The starting design was a 63-residue minibinder that laid two helices against an HxlR-family transcriptional regulator from Alphaproteobacteria.

Target sequence: MIISLSQYGTLRFNELKRNLGISQRMLSRTLRELERDGLVNRTYHPTIPPKVEYNLTSMGESFREPVNALGQWALENLVTIDAARETYDAAAEANAS

Starting binder sequence: SSALARRQMKAGQRFLKGFFDSLIRAVDARESLSEKKKKKKKEKIQRVENKFLVLLVMIMKNQ

The predicted pose of the binder on its target:
């Protein structure tokens, strides 16, 4: 079984990139800043080819509960927000005419 | 669970992008700031947004 570092690193990196809709340069910069903040670990494996992996630190994992709550809140409320925006936009259009 | 986590991730991303877009528009509306200062503030806001979005994806994808 042969699994190259570029496949592992690229797959995880590319998965993040696909879900975020940001450039590779911006994602790389953001990951470096998260590493600098102590939220993400970067691990380099000097294999052939080399392997780079990212994982959450203990402090990064502590963000799980707040992030999960945000996601749940967003899922429960975005439809209501959309409806409110529709009402606001309709009233604004009527006043403009 | 996995389907739910994906839906929560996309909803969280959508809310965060809207929230940060509103902050960026507020910076653009400030007449007291030069264009150079507006650009710097918007870049700072964008970097914070990117951090939240990356963390959101990493957390939700690892459930």
């Amino acid at each position: 079984m042969i699994i190259s570092l570029s496949q592992y690193g690229t797959l995880r990196f590319n998965e993040l990139k696909r879900n975020l809709g940001i450039s590779q340069r911006m994602l790389s910069r953001t990951l470096r800043e998260l590493e600098r903040d102590g939220l993400v670990n970067r691990t380099y494996h000097p294999t052939i080819p080399p392997k780079v992996e990212y994982n959450l630190t203990s402090m990064g994992e502590s963000f799980r509960e707040p992030v999960n709550a945000l996601g749940q809140w967003a899922l429960e409320n975005l439809v209501t927000i959309d409806a409110a925006r529709e009402t606001y936009d309709a009233a604004a259009e009527a006043n403009a005419s | 669970s996995s389907a739910l986590a994906r839906r929560q991730m996309k909803a969280g991303q959508r809310f965060l992008k809207g929230f940060f877009d509103s902050l960026i528009r507020a910076v653009d509306a400030r007449e007291s700031l030069s264009e150079k200062k507006k650009k710097k503030k918007k870049e700072k806001i964008q970097r914070v947004e990117n951090k939240f979005l990356v963390l959101l994806v990493m957390i939700m994808k690892n459930q």

All structures and effects on binding described here were computed, and none was tested experimentally.

The binder's first helix set Ala11, Phe15 and Leu16 against the target helix bearing Leu70, Trp73 and Leu75. Its second helix pressed Val54, Leu55, Met58 and Ile59 onto a largely nonpolar target surface including Leu20, Leu34, Tyr54 and Phe63. Salt bridges joined binder Arg14, Arg47, Lys51 and Lys61 to target Asp82, Glu33, Asp37 and Glu15, respectively.

## Variant 1

The V54L/I59D mutant was predicted to bind less avidly than the starting design. Leu54 reached further, to target Leu16, Leu27 and Leu31. Asp59 formed a salt bridge with target Arg64, but gave up isoleucine's contacts with Phe63 and Val67 and sat near the like-charged Glu61, which may have outweighed those gains.

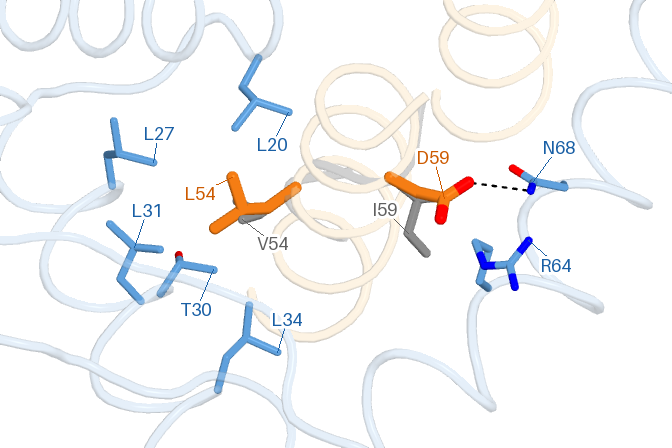
V54L/I59D near target Leu27, Leu31 and Arg64, with old side chains gray, new ones orange and target residues blue. Here and below, any dashes link polar atoms that lie close in one sampled model; the text follows the consensus of the predictions, so the two can differ.

## Variant 2

With K51R/L53F, the complex was expected to form less readily. Arg51 paired with target Glu33 instead of Asp37, and Phe53 only grazed target Leu20, where leucine had rested. Neither larger side chain appeared to fit better.

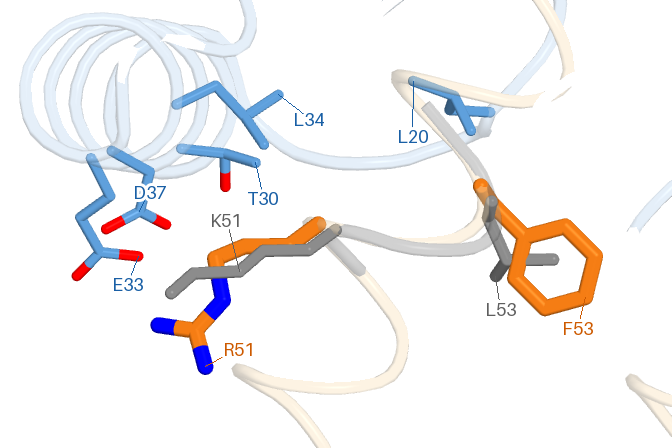
K51R/L53F near target Leu20, Glu33 and Asp37.

## Variant 3

When M9F/L55A was modeled, the complex was destabilized. Position 9 went from brushing target Asn19 to making no lasting contact. Ala55 kept target Phe63 but no longer reached Leu34 or Leu39, probably leaving a hydrophobic space underfilled.

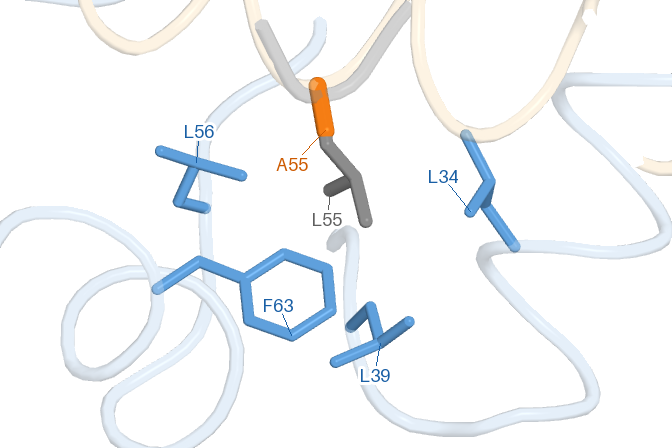
L55A near target Leu34, Leu39 and Phe63.

## Variant 4

L55F/L56R was far weaker in predicted binding than the starting design, and could not be placed reliably on the target. A rigid ring may have crowded the site of binder Leu55, while arginine brought charge where binder Leu56 had met the nonpolar target Val67.

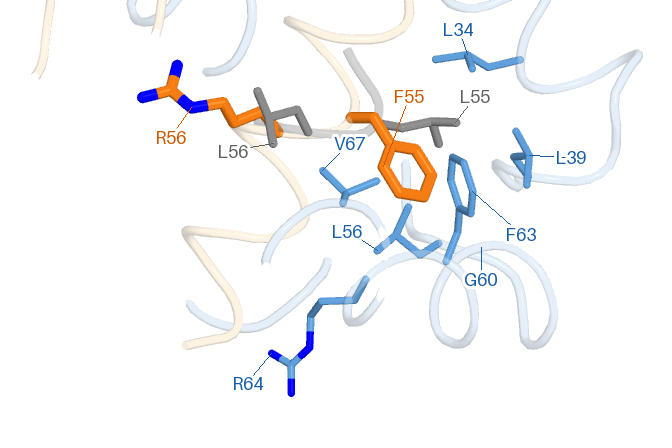
L55F/L56R near target Leu34, Phe63 and Val67.

## Variant 5

The A11M/V54M mutant was expected to bind less avidly, and its position was uncertain. Ala11 had lain against target Ala74 and Leu75, and Val54 against Leu20, Thr30 and Leu34. Either site may have lacked room for methionine.

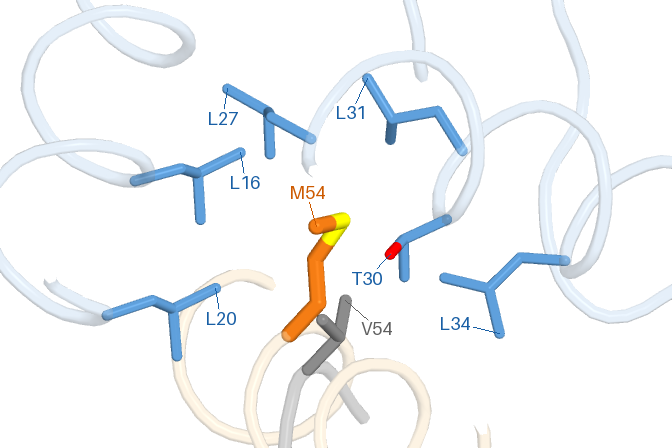
V54M near target Leu20, Thr30 and Leu34.

## Variant 6

With R14K/K61L, the complex was predicted to form more readily. Lys14 preserved arginine's contact with target Leu78 and salt bridge to Asp82. Leu61 surrendered the salt bridge to target Glu15 but lay against both Glu15 and Asn19, while binder Met58 gained target Leu16. Nonpolar packing may have been worth more than an exposed ion pair, although neither mutation was tried alone. This became the best design so far, and both mutations were carried forward.

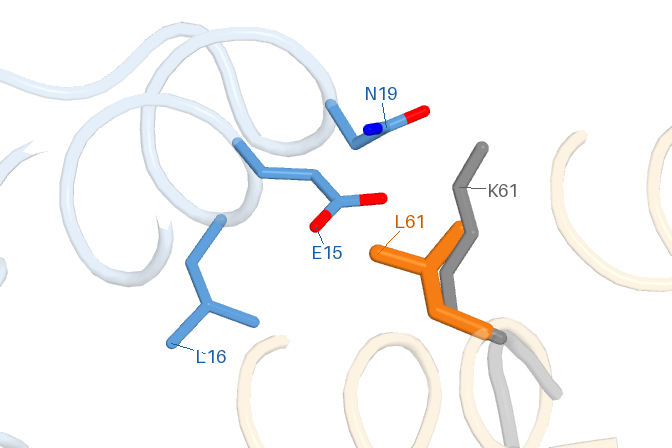
K61L near target Glu15, Leu16 and Asn19.

## Variant 7

Modeling V57L/L61A gave a less stable complex than the best design so far. Leu57 exchanged target Asn19 for Leu16, and Ala61 left Glu15 and Asn19 for Tyr8. Binder Gln13 also lost its hydrogen bond to the target Asn19 backbone, suggesting a loosened hold on that region.

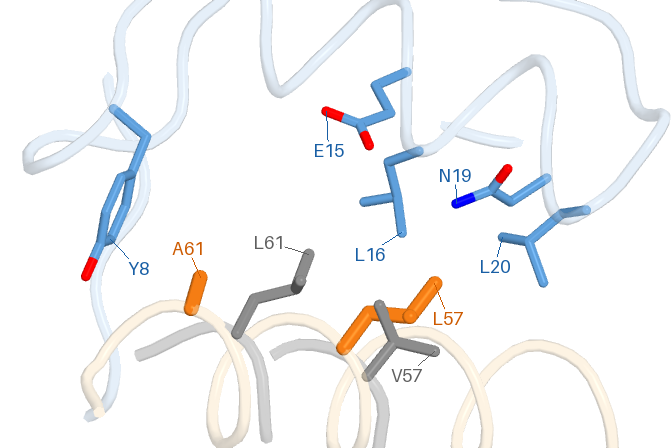
V57L/L61A near target Tyr8, Leu16 and Asn19.

## Variant 8

Against the best design so far, M58F/L61K was computed to be far weaker. Phe58 gained target Leu11 but lost Val40, perhaps because a ring could not follow the surface as flexible methionine had. Lys61 touched target Leu11 without recovering its original salt bridge.

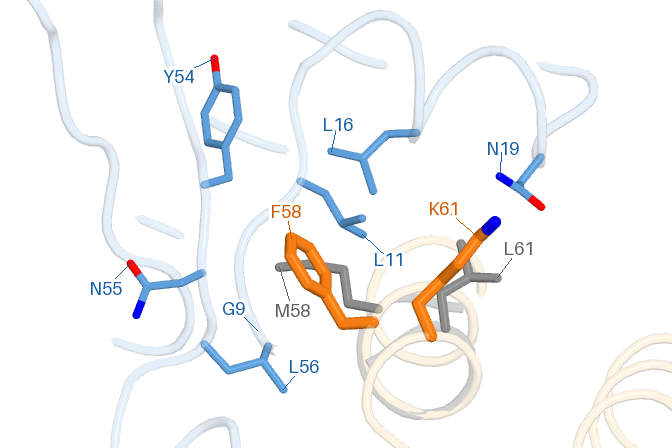
M58F/L61K near target Leu11, Leu16 and Tyr54.

## Variant 9

The F15Y/V54I mutant was predicted to bind far less avidly. Tyr15 retained target Trp73 and Ile81 but lost Leu70 and Leu78, possibly because its hydroxyl suited this oily patch poorly. Ile54 kept valine's partners and added target Leu27, so its own contacts showed no obvious fault.

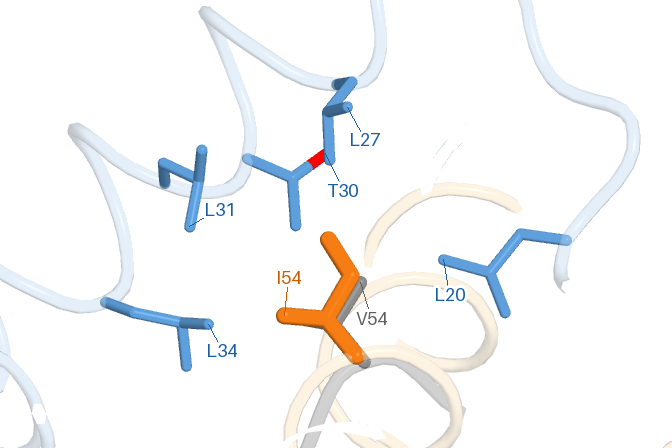
V54I near target Leu20, Leu27 and Leu34.

## Variant 10

With L16F/I59H, the complex was expected to form far less readily. Phe16 met target Leu70 as leucine had, but binder Phe15 lost that contact. His59 hydrogen-bonded to the backbone of target Gly60 and Arg64 and touched Leu56, yet lost Val67. The polar gains apparently did not repay the disturbed packing.

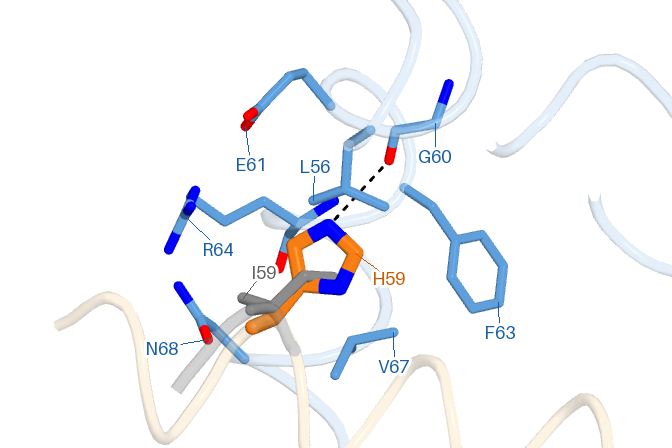
I59H near target Gly60, Arg64 and Val67.

## Variant 11

When K14S/V57P was modeled, the complex was destabilized. Ser14 lost the salt bridge to target Asp82 and scarcely reached Leu78. Pro57 moved from target Asn19 and Leu20 to Tyr8 and Leu16; lacking an amide hydrogen, it may also have distorted the helix.

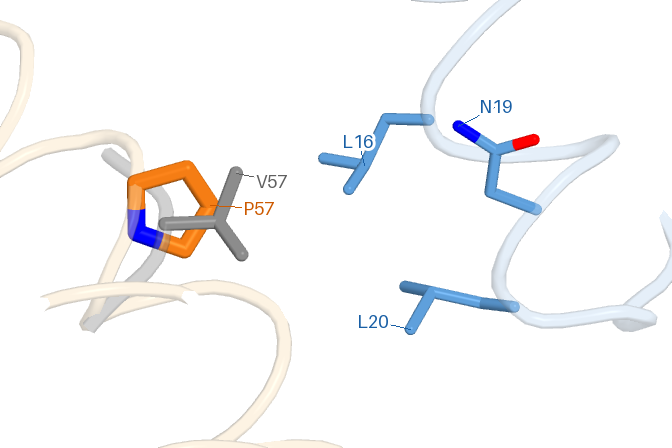
V57P near target Leu16, Asn19 and Leu20.

## Variant 12

F52G/V57I was far weaker than the best design so far in the calculations, with no dependable binding arrangement. Glycine removed the ring that had touched target Phe63 and may have loosened the helix. Isoleucine added bulk where Val57 had met target Asn19 and Leu20.

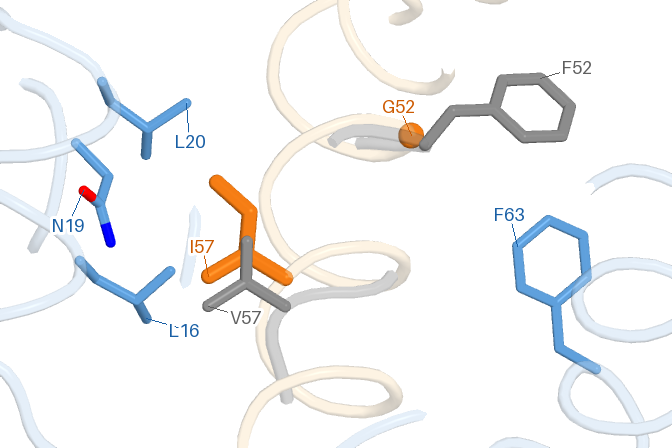
F52G/V57I near target Asn19, Leu20 and Phe63.

## Variant 13

The Q8K/N62T mutant was expected to bind more avidly. Lys8 lay on target Gly71 and Gln72 just as glutamine had. Whereas Asn62 had only brushed target Arg64, Thr62 hydrogen-bonded to it and touched Leu11, a plausible use of threonine's hydroxyl and methyl groups. Binder Arg47, Asn50 and Met60 also picked up target Glu33, Ile22 and Asn68, respectively. The mutations were not separated, and both were kept in the new best design so far.

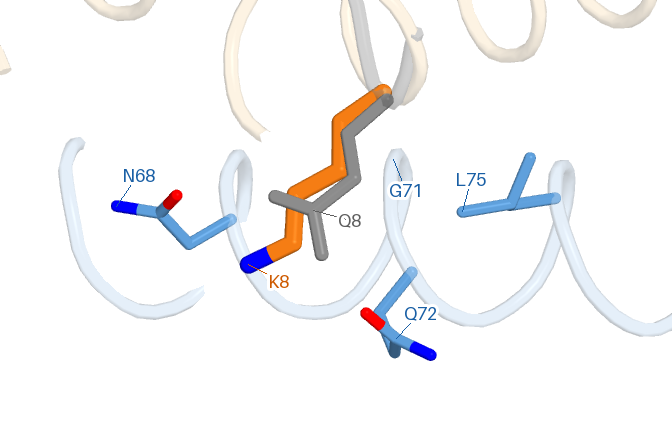
Q8K near target Gly71 and Gln72.

## Variant 14

With Q13K/M60F, the complex was predicted to form about as readily. Lys13 maintained the hydrogen bond to the target Asn19 backbone, and Phe60 covered target Val67 and Asn68 as methionine had. Both positions seemed tolerant of these replacements, which were not retained.

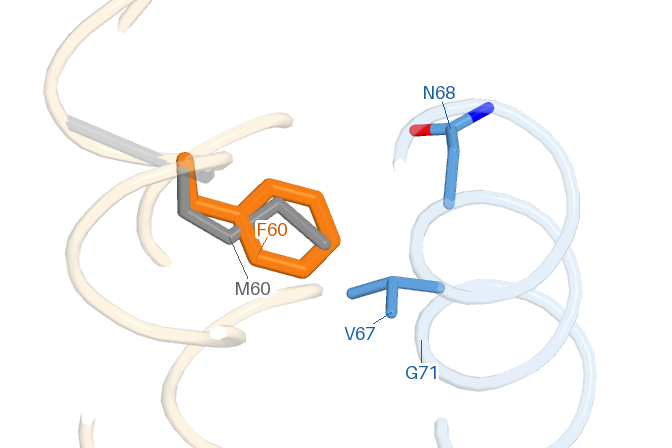
M60F near target Val67 and Asn68.

## Variant 15

Modeling I59L/M60Q greatly destabilized the complex. Leu59 kept isoleucine's contacts and added target Leu56, but Gln60 made no stable contact, and the first helix lost interactions with target Asn19 and Leu75. Target Val67 may need a nonpolar partner at position 60, though the altered shape at 59 could also have mattered.

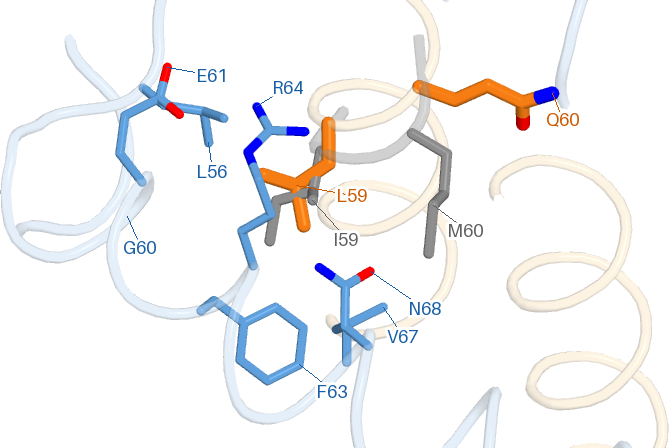
I59L/M60Q near target Phe63, Val67 and Asn68.

## Variant 16

Compared with the best design so far, R6K/L16E was predicted to be far weaker, and its placement was unresolved. Arg6 had hydrogen-bonded to target Asn19, which the shorter lysine might not reach. Glutamate put a likely unfavorable charge where binder Leu16 had met target Leu70.

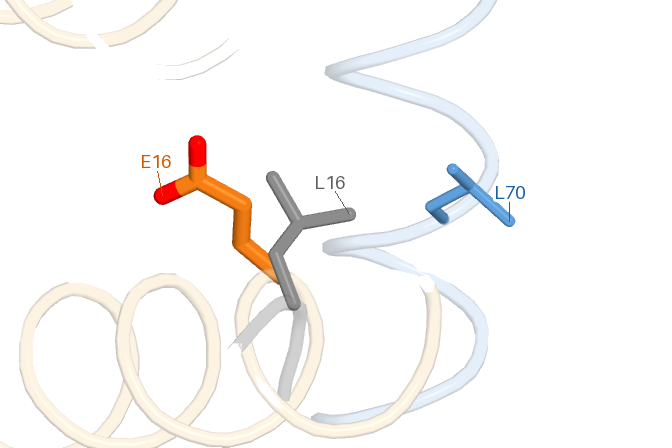
L16E near target Leu70.

## Variant 17

The Q13E/L55D mutant was expected to bind far less avidly and found no convincing orientation. Glutamate could not donate a side-chain hydrogen bond to the target Asn19 backbone as glutamine could. Aspartate among target Leu34, Leu39 and Phe63 would presumably have been costly to bury.

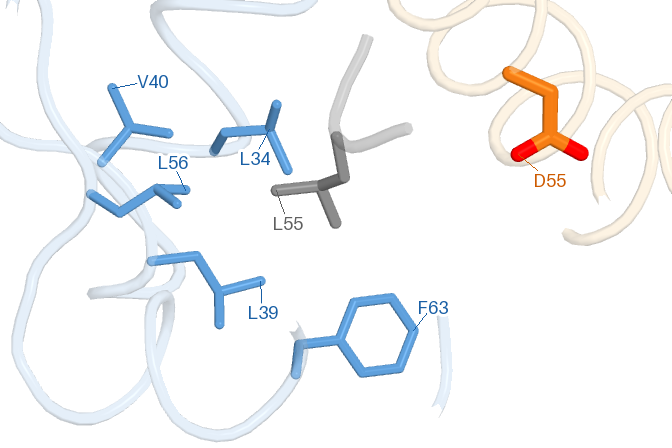
L55D, laid onto the earlier design's pose, near target Leu34, Leu39 and Phe63.

## Variant 18

With F15V/F52Y, the complex was predicted to form less readily. Val15 touched target Trp73, Ala74 and Leu78 but lost Leu70 and Ile81, probably spanning the patch less well than phenylalanine. Tyr52 preserved the contact with target Phe63.

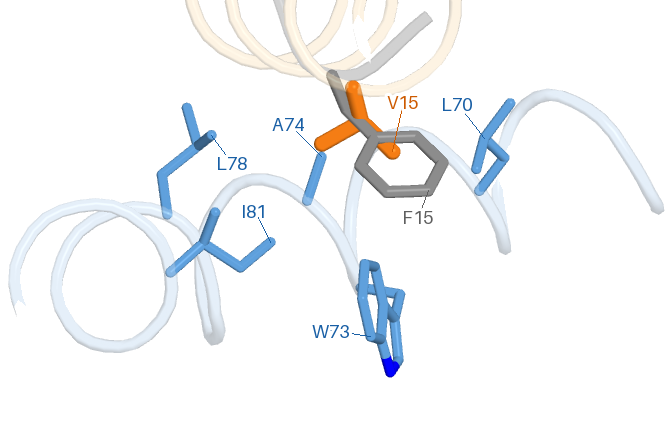
F15V near target Leu70, Trp73 and Ile81.

## Variant 19

When L55P/L61H was modeled, the complex was strongly destabilized. Pro55 lost target Leu39 and may have kinked the helix. His61 kept target Leu11 and hydrogen-bonded to Asn19, but binder Met9 and Gln13 both let go of that asparagine.

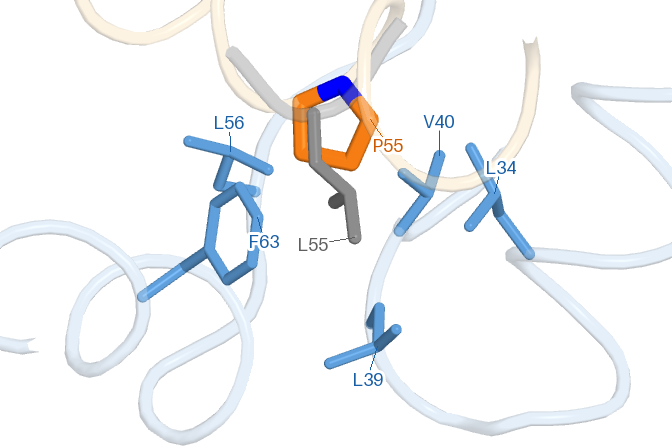
L55P near target Leu34, Leu39 and Phe63.

## The resulting design

The best design overall was variant 13, carrying Q8K/R14K/K61L/N62T. It was predicted to bind far better than the starting design, with a confidently modeled interface.

Final binder sequence: SSALARRKMKAGQKFLKGFFDSLIRAVDARESLSEKKKKKKKEKIQRVENKFLVLLVMIMLTQ

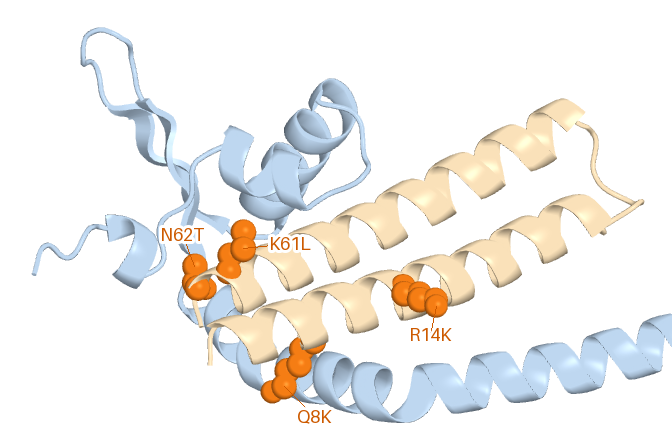
The final complex, with the target pale blue, the binder pale orange and side chains that differ from the start as orange spheres.

Because mutations came in pairs, preferences at single positions remained inferences. The predictions favored a closely fitted hydrophobic core on the second helix: Val54 against target Leu20 and Leu34, Leu55 against Leu39 and Phe63, flexible Met58 against Val40 and Tyr54, and Ile59 against Phe63 and Val67. Binder Phe52, Leu56, Val57 and methionine or phenylalanine at 60 flanked this core. On the first helix, they favored a small Ala11, with Phe15 and Leu16 covering the target patch around Leu70.

At the margins, the models favored Lys8, Leu61 and Thr62, a hydrogen-bond donor at 13 for the target Asn19 backbone, and positive side chains at 14, 47 and 51 facing target Asp82, Glu33 and Asp37. They disfavored charges on the nonpolar face, proline or glycine in the second helix, and larger or smaller side chains in the core, even when these brought new contacts.